# Editing a minibinder against zinc D-Ala-D-Ala carboxypeptidase

Target, zinc D-Ala-D-Ala carboxypeptidase: MLLTPNFHLEEFTRTATGLPNVPNREERAELQALAVRVLQPLRDSIGKPVYITSGFRSAAVNRAVGGVAASQHRSGQAADIQVEGMSSMALARRIVALQLPFDQLIEEFGEWVHVSHAPQPRRQQLTAVRRAGRTRYLHGLR

Starting minibinder, 66 residues: QEELLKYNKKEWKKLAKAFRKFLKKNGLAYATFREKNFLKFLRDTYGVTSEKLARKIWFKFLRDIQ

In silico complex, binder last:
């Protein structure tokens, strides 16, 4: 099911877990809003595929991957993304530079970008790092 | 090692099954398909020690499993 020119619903729902991962009508509407308002404009600007490594997570999938209970992946509002040939920090900064309407934007471990959309976006920017084997969330893209 | 870049869809499906088993065996069953874990899988299972090559394989895997 095509959500935008370059984003199919299936790209948001595939998982490593093998567990059922079927978004309901409201969750699909959230995924479409994320794709239309954030991911498609980003993809158009970069001119290269934006790979979704994690998108929608059912409650079961979210638990299986160690996600927090309040994760925006649970509601179809978030995606973890990469672009080949771009660092995750460069990708995160491109999202900011394009003034895309994100709710939460996290550059995670120098490895991927977590980006979300919500009707009243917070525009929260964080950097996740590992320090002494523990995850720390730093304010801003740094 | 570079032969992984030539995998067809059937070969990628088998590799994806092996990757899931690797995740479970290593206490990573709660992890999604993450680049870091896939690179470790390639190193431990296929002897791919070059990060540059391993990242090429990772993005080809992402592209071809769609």

The site on the target combined strand residues (Tyr51, Thr53, Ser54, Asp80, Gln82, Glu111 and Trp112) with the loop from Arg14 to Thr17 and nearby residues such as Arg57, Val65 and Glu84. All structures and binding effects here were computed rather than measured.

## The binder's central loop and last helix

Trial 1 changed binder tyrosine 30 to isoleucine and arginine 63 to tyrosine. Tyr30 had made backbone hydrogen bonds with target Ala64 and Val65, while Arg63 lay against target Tyr51. The variant was predicted to bind less tightly than the starting design, which remained the running best. It could not be placed reliably, leaving the cause unclear.

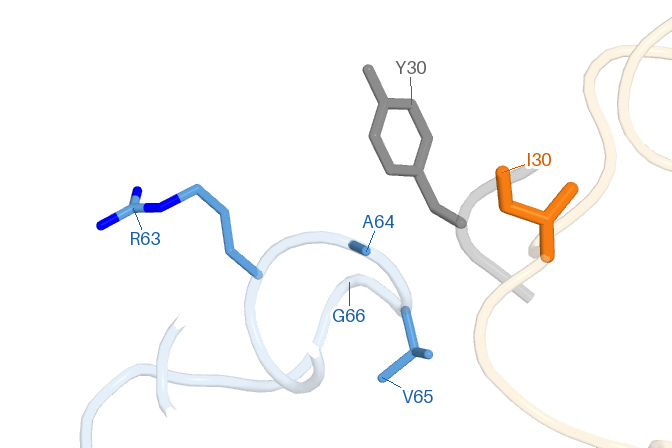
Tyrosine 30 to isoleucine, overlaid on the earlier pose near target Ala64 and Val65, with the old side chain gray, the new orange and target residues blue. Only one of the repeated predictions is pictured each time, with dashes for its possible hydrogen bonds; the text counts only contacts that most of the models share.

Trial 2 changed arginine 34 to valine and phenylalanine 59 to lysine. Binder Arg34 had formed a salt bridge with target Asp80 and touched Trp112; Phe59 had met target Tyr51, Gln82, Val83 and Glu84. Following these edits, the modelled complex was far less stable. No dependable pose emerged, but removing a salt bridge and putting charge into an aromatic contact could both have been costly.

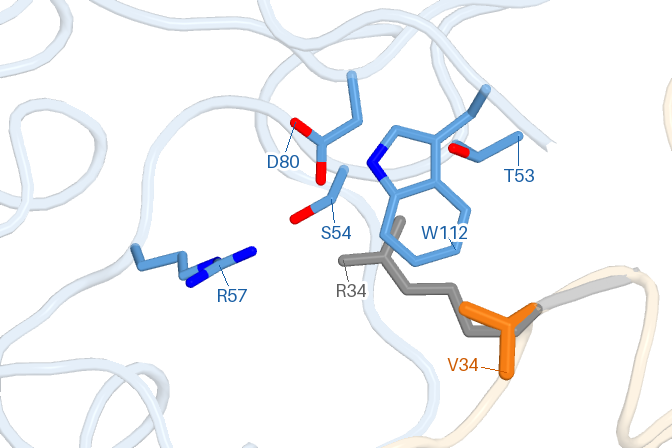
Arginine 34 to valine, overlaid on the earlier pose near target Arg57, Asp80 and Trp112.

Trial 3 changed threonine 32 to tryptophan and phenylalanine 59 to tyrosine. Binder Thr32 had touched target Ser54 and Val65, and Phe59 the patch around Tyr51. Relative to the running best, this made a poorer predicted binder. Trp32 reached target Thr15 and Ala16 instead, while Tyr59 kept its patch and hydrogen-bonded to target Gln82. The tryptophan may have been too large for threonine's place.

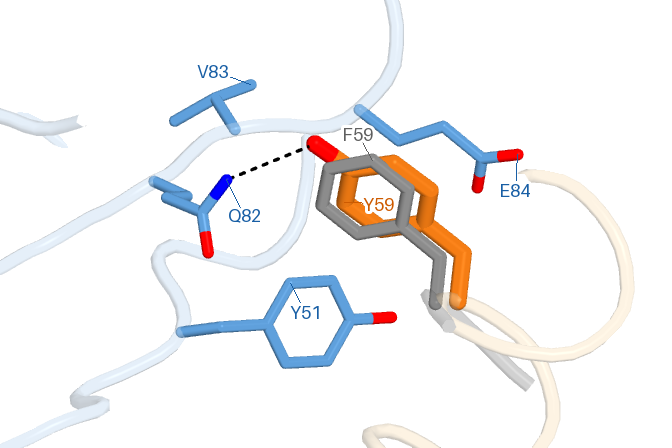
Phenylalanine 59 to tyrosine beside target Tyr51, Gln82, Val83 and Glu84.

Trial 4 changed arginine 20 to tyrosine, phenylalanine 33 to leucine and arginine 63 to alanine. The first two had touched target Ala16, and the third Tyr51. Predicted affinity was higher, and all three edits were carried forward. Binder Tyr20 and Ala63 kept those partners, while Leu33 settled against target Thr53 and made a backbone-to-backbone hydrogen bond with it. The smaller leucine perhaps let the loop pair with that strand, though its contribution was not isolated.

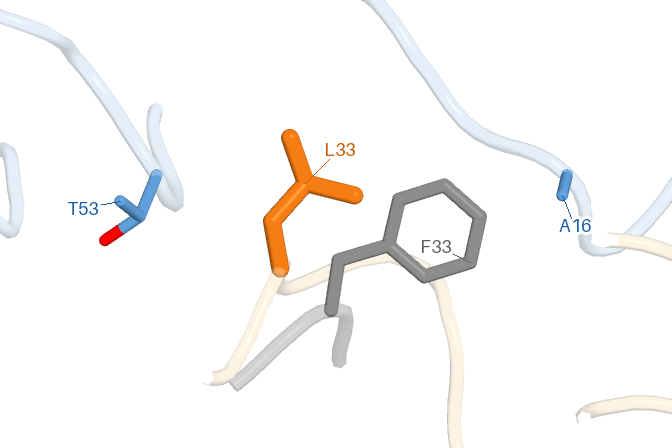
Phenylalanine 33 to leucine with target Ala16 and Thr53.

Trial 5 changed threonine 32 to isoleucine and leucine 62 to phenylalanine. Binder Thr32 had rested on target Ser54, and Leu62 on target Tyr51 and Thr53. With these edits, engagement was expected to be impaired, so neither was kept. Ile32 additionally reached target Val65 and Phe62 target Ile52, but binder Leu33 lost its packing against Thr53, and binder Ile65 its hydrogen bond to target Arg14. Added bulk may have unseated neighbouring contacts.

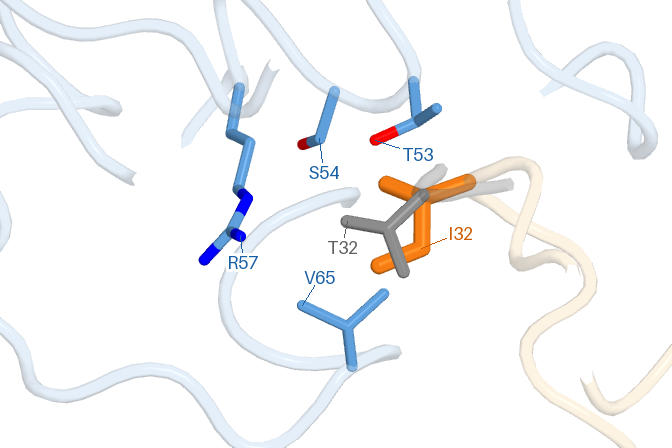
Threonine 32 to isoleucine near target Ser54 and Val65.

Trial 6 changed tyrosine 30 to leucine and threonine 32 to glycine, residues that had touched target Thr17 and Ser54 respectively. The pair appeared beneficial to predicted binding and joined the running best. Binder Leu30 still met Thr17, while Gly32 only grazed Thr53 and Ser54. Glycine's small size and backbone freedom may have eased the loop's fit along the strand.

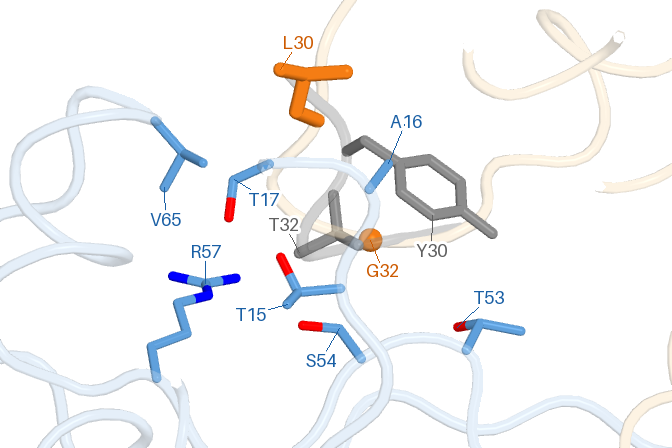
Tyrosine 30 to leucine and threonine 32 to glycine near target Thr17, Thr53 and Ser54.

## The binder's helices and the target's Arg14 loop

Trial 7 changed binder alanine 16 to leucine and aspartate 44 to glutamate, neither of which had steadily touched the target. This variant was predicted to bind more tightly and became the running best. The new residues also lacked steady contacts, but binder Tyr20 now reached target Thr15, and Leu30 target Ala16. The effect was probably indirect, perhaps through helix positioning or glutamate's greater helix preference.

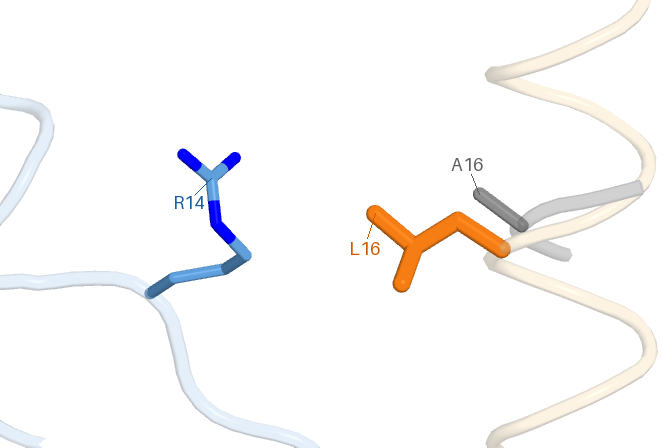
Binder alanine 16 to leucine with target Arg14.

Trial 8 changed tryptophan 58 to glutamine and isoleucine 65 to tyrosine. Binder Trp58 had leaned on target Gln82 and Ile65 on target Arg14, each with a hydrogen bond. After these edits, the computed complex was far less stable, and both were dropped. Its pose was uncertain. Glutamine can hydrogen-bond, but may have been a poor substitute for tryptophan's broad ring.

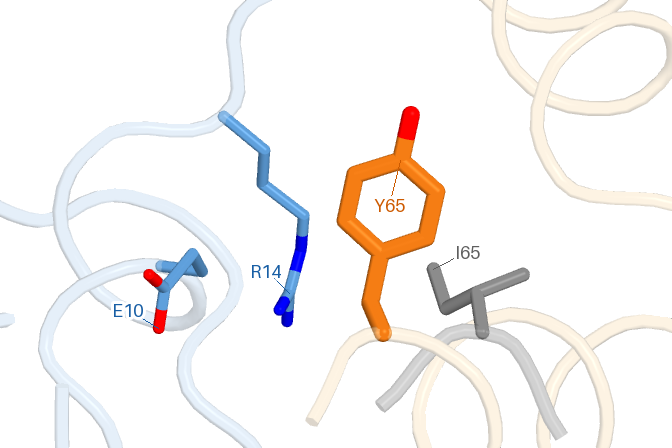
Isoleucine 65 to tyrosine near target Glu10 and Arg14.

## The central loop along the target's strands

Trial 9 changed alanine 31 to glycine and leucine 33 to methionine. Binder Ala31 had touched target Val65 and made a backbone hydrogen bond to Ser54; Leu33 had paired with target Thr53. Against the running best, this gave a far poorer predicted binder. Gly31 held no steady contact, and Met33 merely brushed target Arg14, Ala16 and Thr53. The lost backbone bonds suggested that the old side chains had helped position the loop.

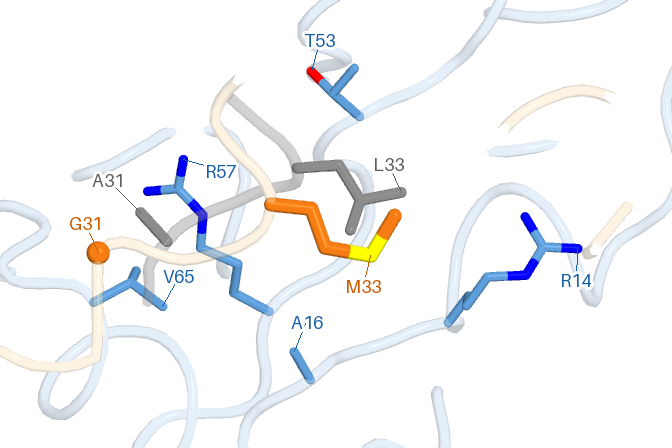
Leucine 33 to methionine and alanine 31 to glycine near target Thr53 and Val65.

Trial 10 changed glycine 32 to isoleucine and isoleucine 65 to tyrosine. Binder Gly32 had skimmed target Thr53 and Ser54, while Ile65 held target Arg14. Predicted affinity was far lower than for the running best. Ile32 contacted target Ser54 and Val65, but Tyr65 scarcely reached Arg14, and binder Tyr20, Lys24 and Leu30 lost contacts with target Thr15 or Ala16. Either larger side chain could have pushed the binder away from that loop.

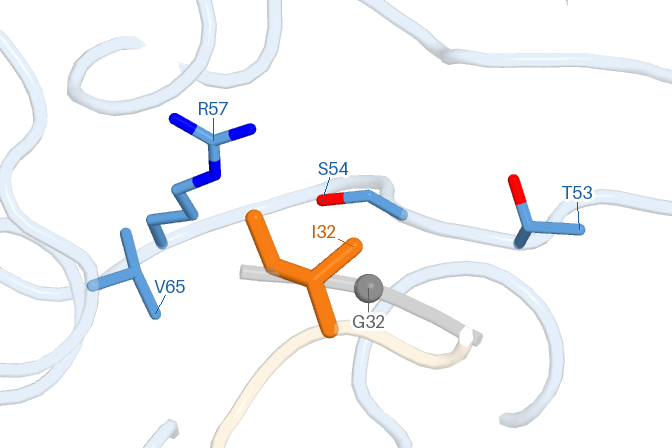
Glycine 32 to isoleucine beside target Thr53, Ser54 and Val65.

Trial 11 changed alanine 31 to aspartate and lysine 36 to arginine. Binder Ala31 had engaged target Ser54 and Val65, whereas Lys36 hardly reached target Glu111. With this pair, engagement was expected to be enhanced, and both were carried forward. Asp31 kept its partners and added a backbone hydrogen bond to target Arg57, while Arg36 lay against Glu111 in a salt bridge. Both edits put charge near an opposite charge, and arginine's reach plausibly helped.

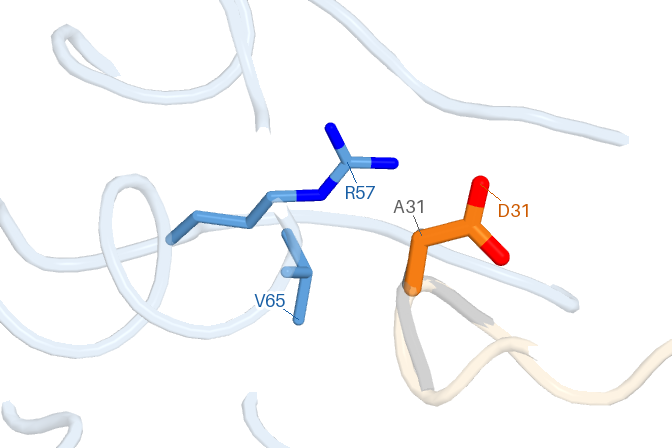
Alanine 31 to aspartate beside target Arg57 and Val65.

Trial 12 changed leucine 30 to glutamate and arginine 34 to aspartate. Binder Leu30 had covered target Ala16 and Thr17; Arg34 had engaged target Thr53, Asp80 and Trp112, despite the nearby positive charge of target Arg57. The edits appeared severely detrimental to predicted binding and were discarded. No reliable pose remained, though repulsion between binder Asp34 and target Asp80 was a plausible contributor.

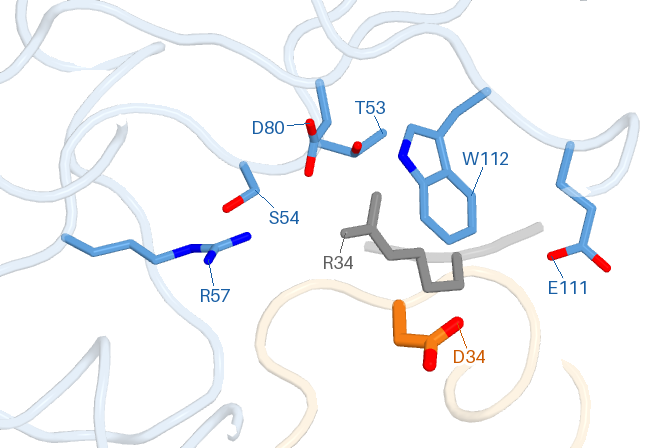
Arginine 34 to aspartate among target Thr53, Arg57, Asp80 and Trp112.

## The binder's C-terminus and the target's Tyr51 patch

Trial 13 changed phenylalanine 59 to serine, alanine 63 to aspartate and glutamine 66 to isoleucine. Binder Phe59 had contacted target Tyr51, Val83 and Glu84, with Ala63 also against Tyr51 and Gln66 against target Glu11. The variant was predicted to bind far less tightly than the running best. Its placement was unresolved, but small polar groups at 59 and 63 probably suited Tyr51's ring poorly.

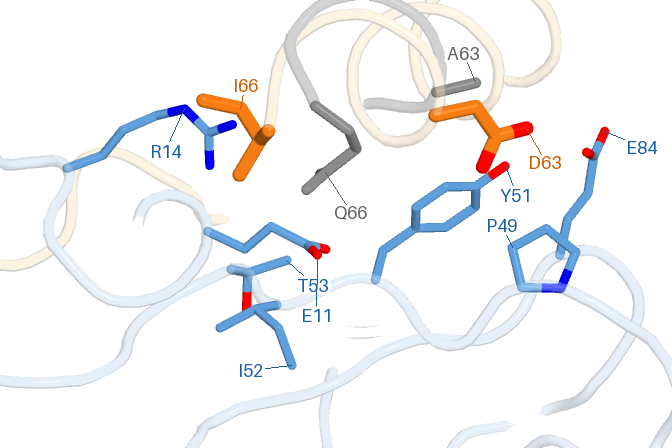
Glutamine 66 to isoleucine and alanine 63 to aspartate, overlaid on the earlier pose near target Glu11 and Tyr51.

Trial 14 changed phenylalanine 59 to asparagine and isoleucine 65 to aspartate, the residues resting on the target's Tyr51 patch and Arg14. Following these edits, the modelled complex was far less stable, and the running best stood. The binder adopted a different pose, with Asn59 lacking steady contacts and Asp65 bonded backbone to backbone with target Met1. Hydrophobic side chains had likely anchored this helix.

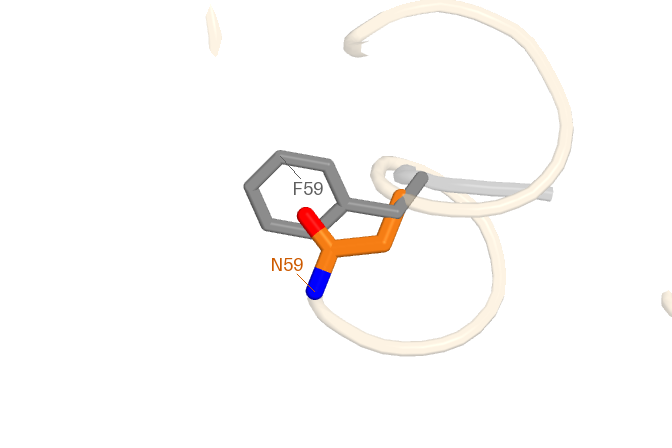
Phenylalanine 59 to asparagine, with the old binder overlaid on the new pose.

## Around target Ala16 and Thr17

Trial 15 changed lysine 24 to arginine and alanine 29 to proline. Binder Lys24 had hydrogen-bonded to the backbone of target Ala16, and Ala29 had no steady partner. The result was a roughly equivalent predicted binder, leaving the running best unchanged. Arg24 kept the bond and Pro29 remained unengaged, suggesting that either long hydrogen-bond donor could serve at 24.

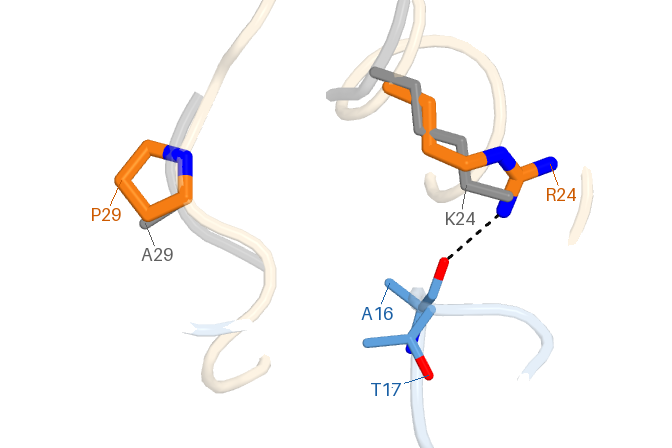
Lysine 24 to arginine and alanine 29 to proline near target Ala16 and Thr17.

Trial 16 again changed lysine 24 to arginine, beside target Ala16, along with lysine 25 to glutamate, at a position without steady contacts. Predicted affinity was similar, and neither edit was kept. Binder Arg24 preserved the hydrogen bond, while Glu25 found no partner, which probably explained why reversing its charge mattered little.

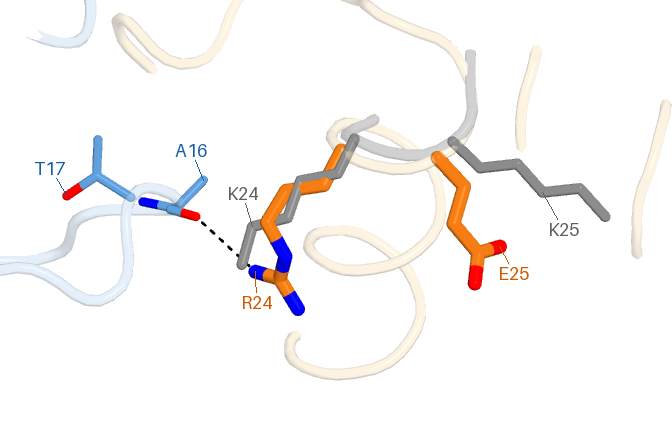
Lysine 24 to arginine and lysine 25 to glutamate near target Ala16 and Thr17.

Trial 17 changed leucine 30 to aspartate, glycine 32 to threonine and arginine 36 to lysine. Binder Leu30 had touched target Ala16 and Thr17, Gly32 had grazed target Thr53 and Ser54, and Arg36 had paired with target Glu111. With these edits, engagement was expected to be greatly impaired. Lys36 retained the salt bridge, but Asp30 only brushed target Val65, and Thr32 hardly met Thr53. Binder Lys24 and Asp31 lost their hydrogen bonds, suggesting that charge at 30 or bulk at 32 had displaced the loop.

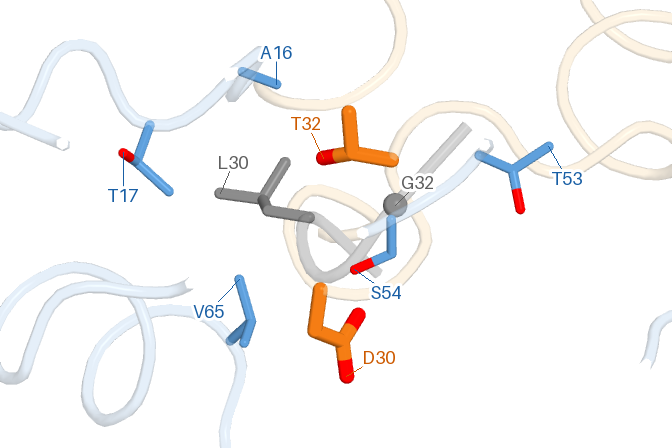
Glycine 32 to threonine and leucine 30 to aspartate near target Ala16, Thr17, Thr53 and Val65.

## The whole interface

The best design overall came from trial 11 and was predicted to bind far better than the start, with a confidently modelled interface. It carried binder Leu16, Tyr20, Leu30, Asp31, Gly32, Leu33, Arg36, Glu44 and Ala63.

Final sequence: QEELLKYNKKEWKKLLKAFYKFLKKNGLALDGLRERNFLKFLRETYGVTSEKLARKIWFKFLADIQ

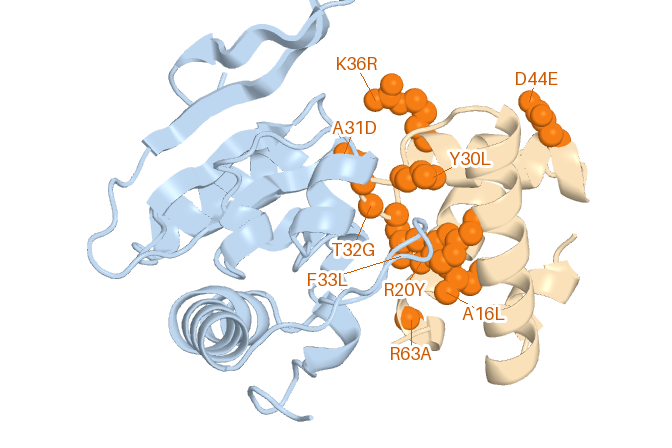
The final complex, with the target pale blue, the binder pale orange and side chains differing from the start as orange spheres.

Because edits always came in groups, single-position preferences remained inferences. The predictions favored a binder loop hydrogen-bonded through its backbone to target Thr53 and Ser54, with aspartate at 31, glycine at 32 and leucine at 33. Beside it, they favored arginines at 34 and 36 facing target Asp80 and Glu111.

Aromatic and nonpolar side chains carried much of the rest: binder Trp58 against target Gln82; binder Phe59, Leu62 and a small Ala63 around target Tyr51; and binder Tyr20, Leu30 and Ile65 along the target's Arg14 loop, supported by lysine or arginine at 24. The predictions argued against added bulk at 32, acidic residues at 30, loss of arginine at 34, and polar replacements at 58, 59 or 65.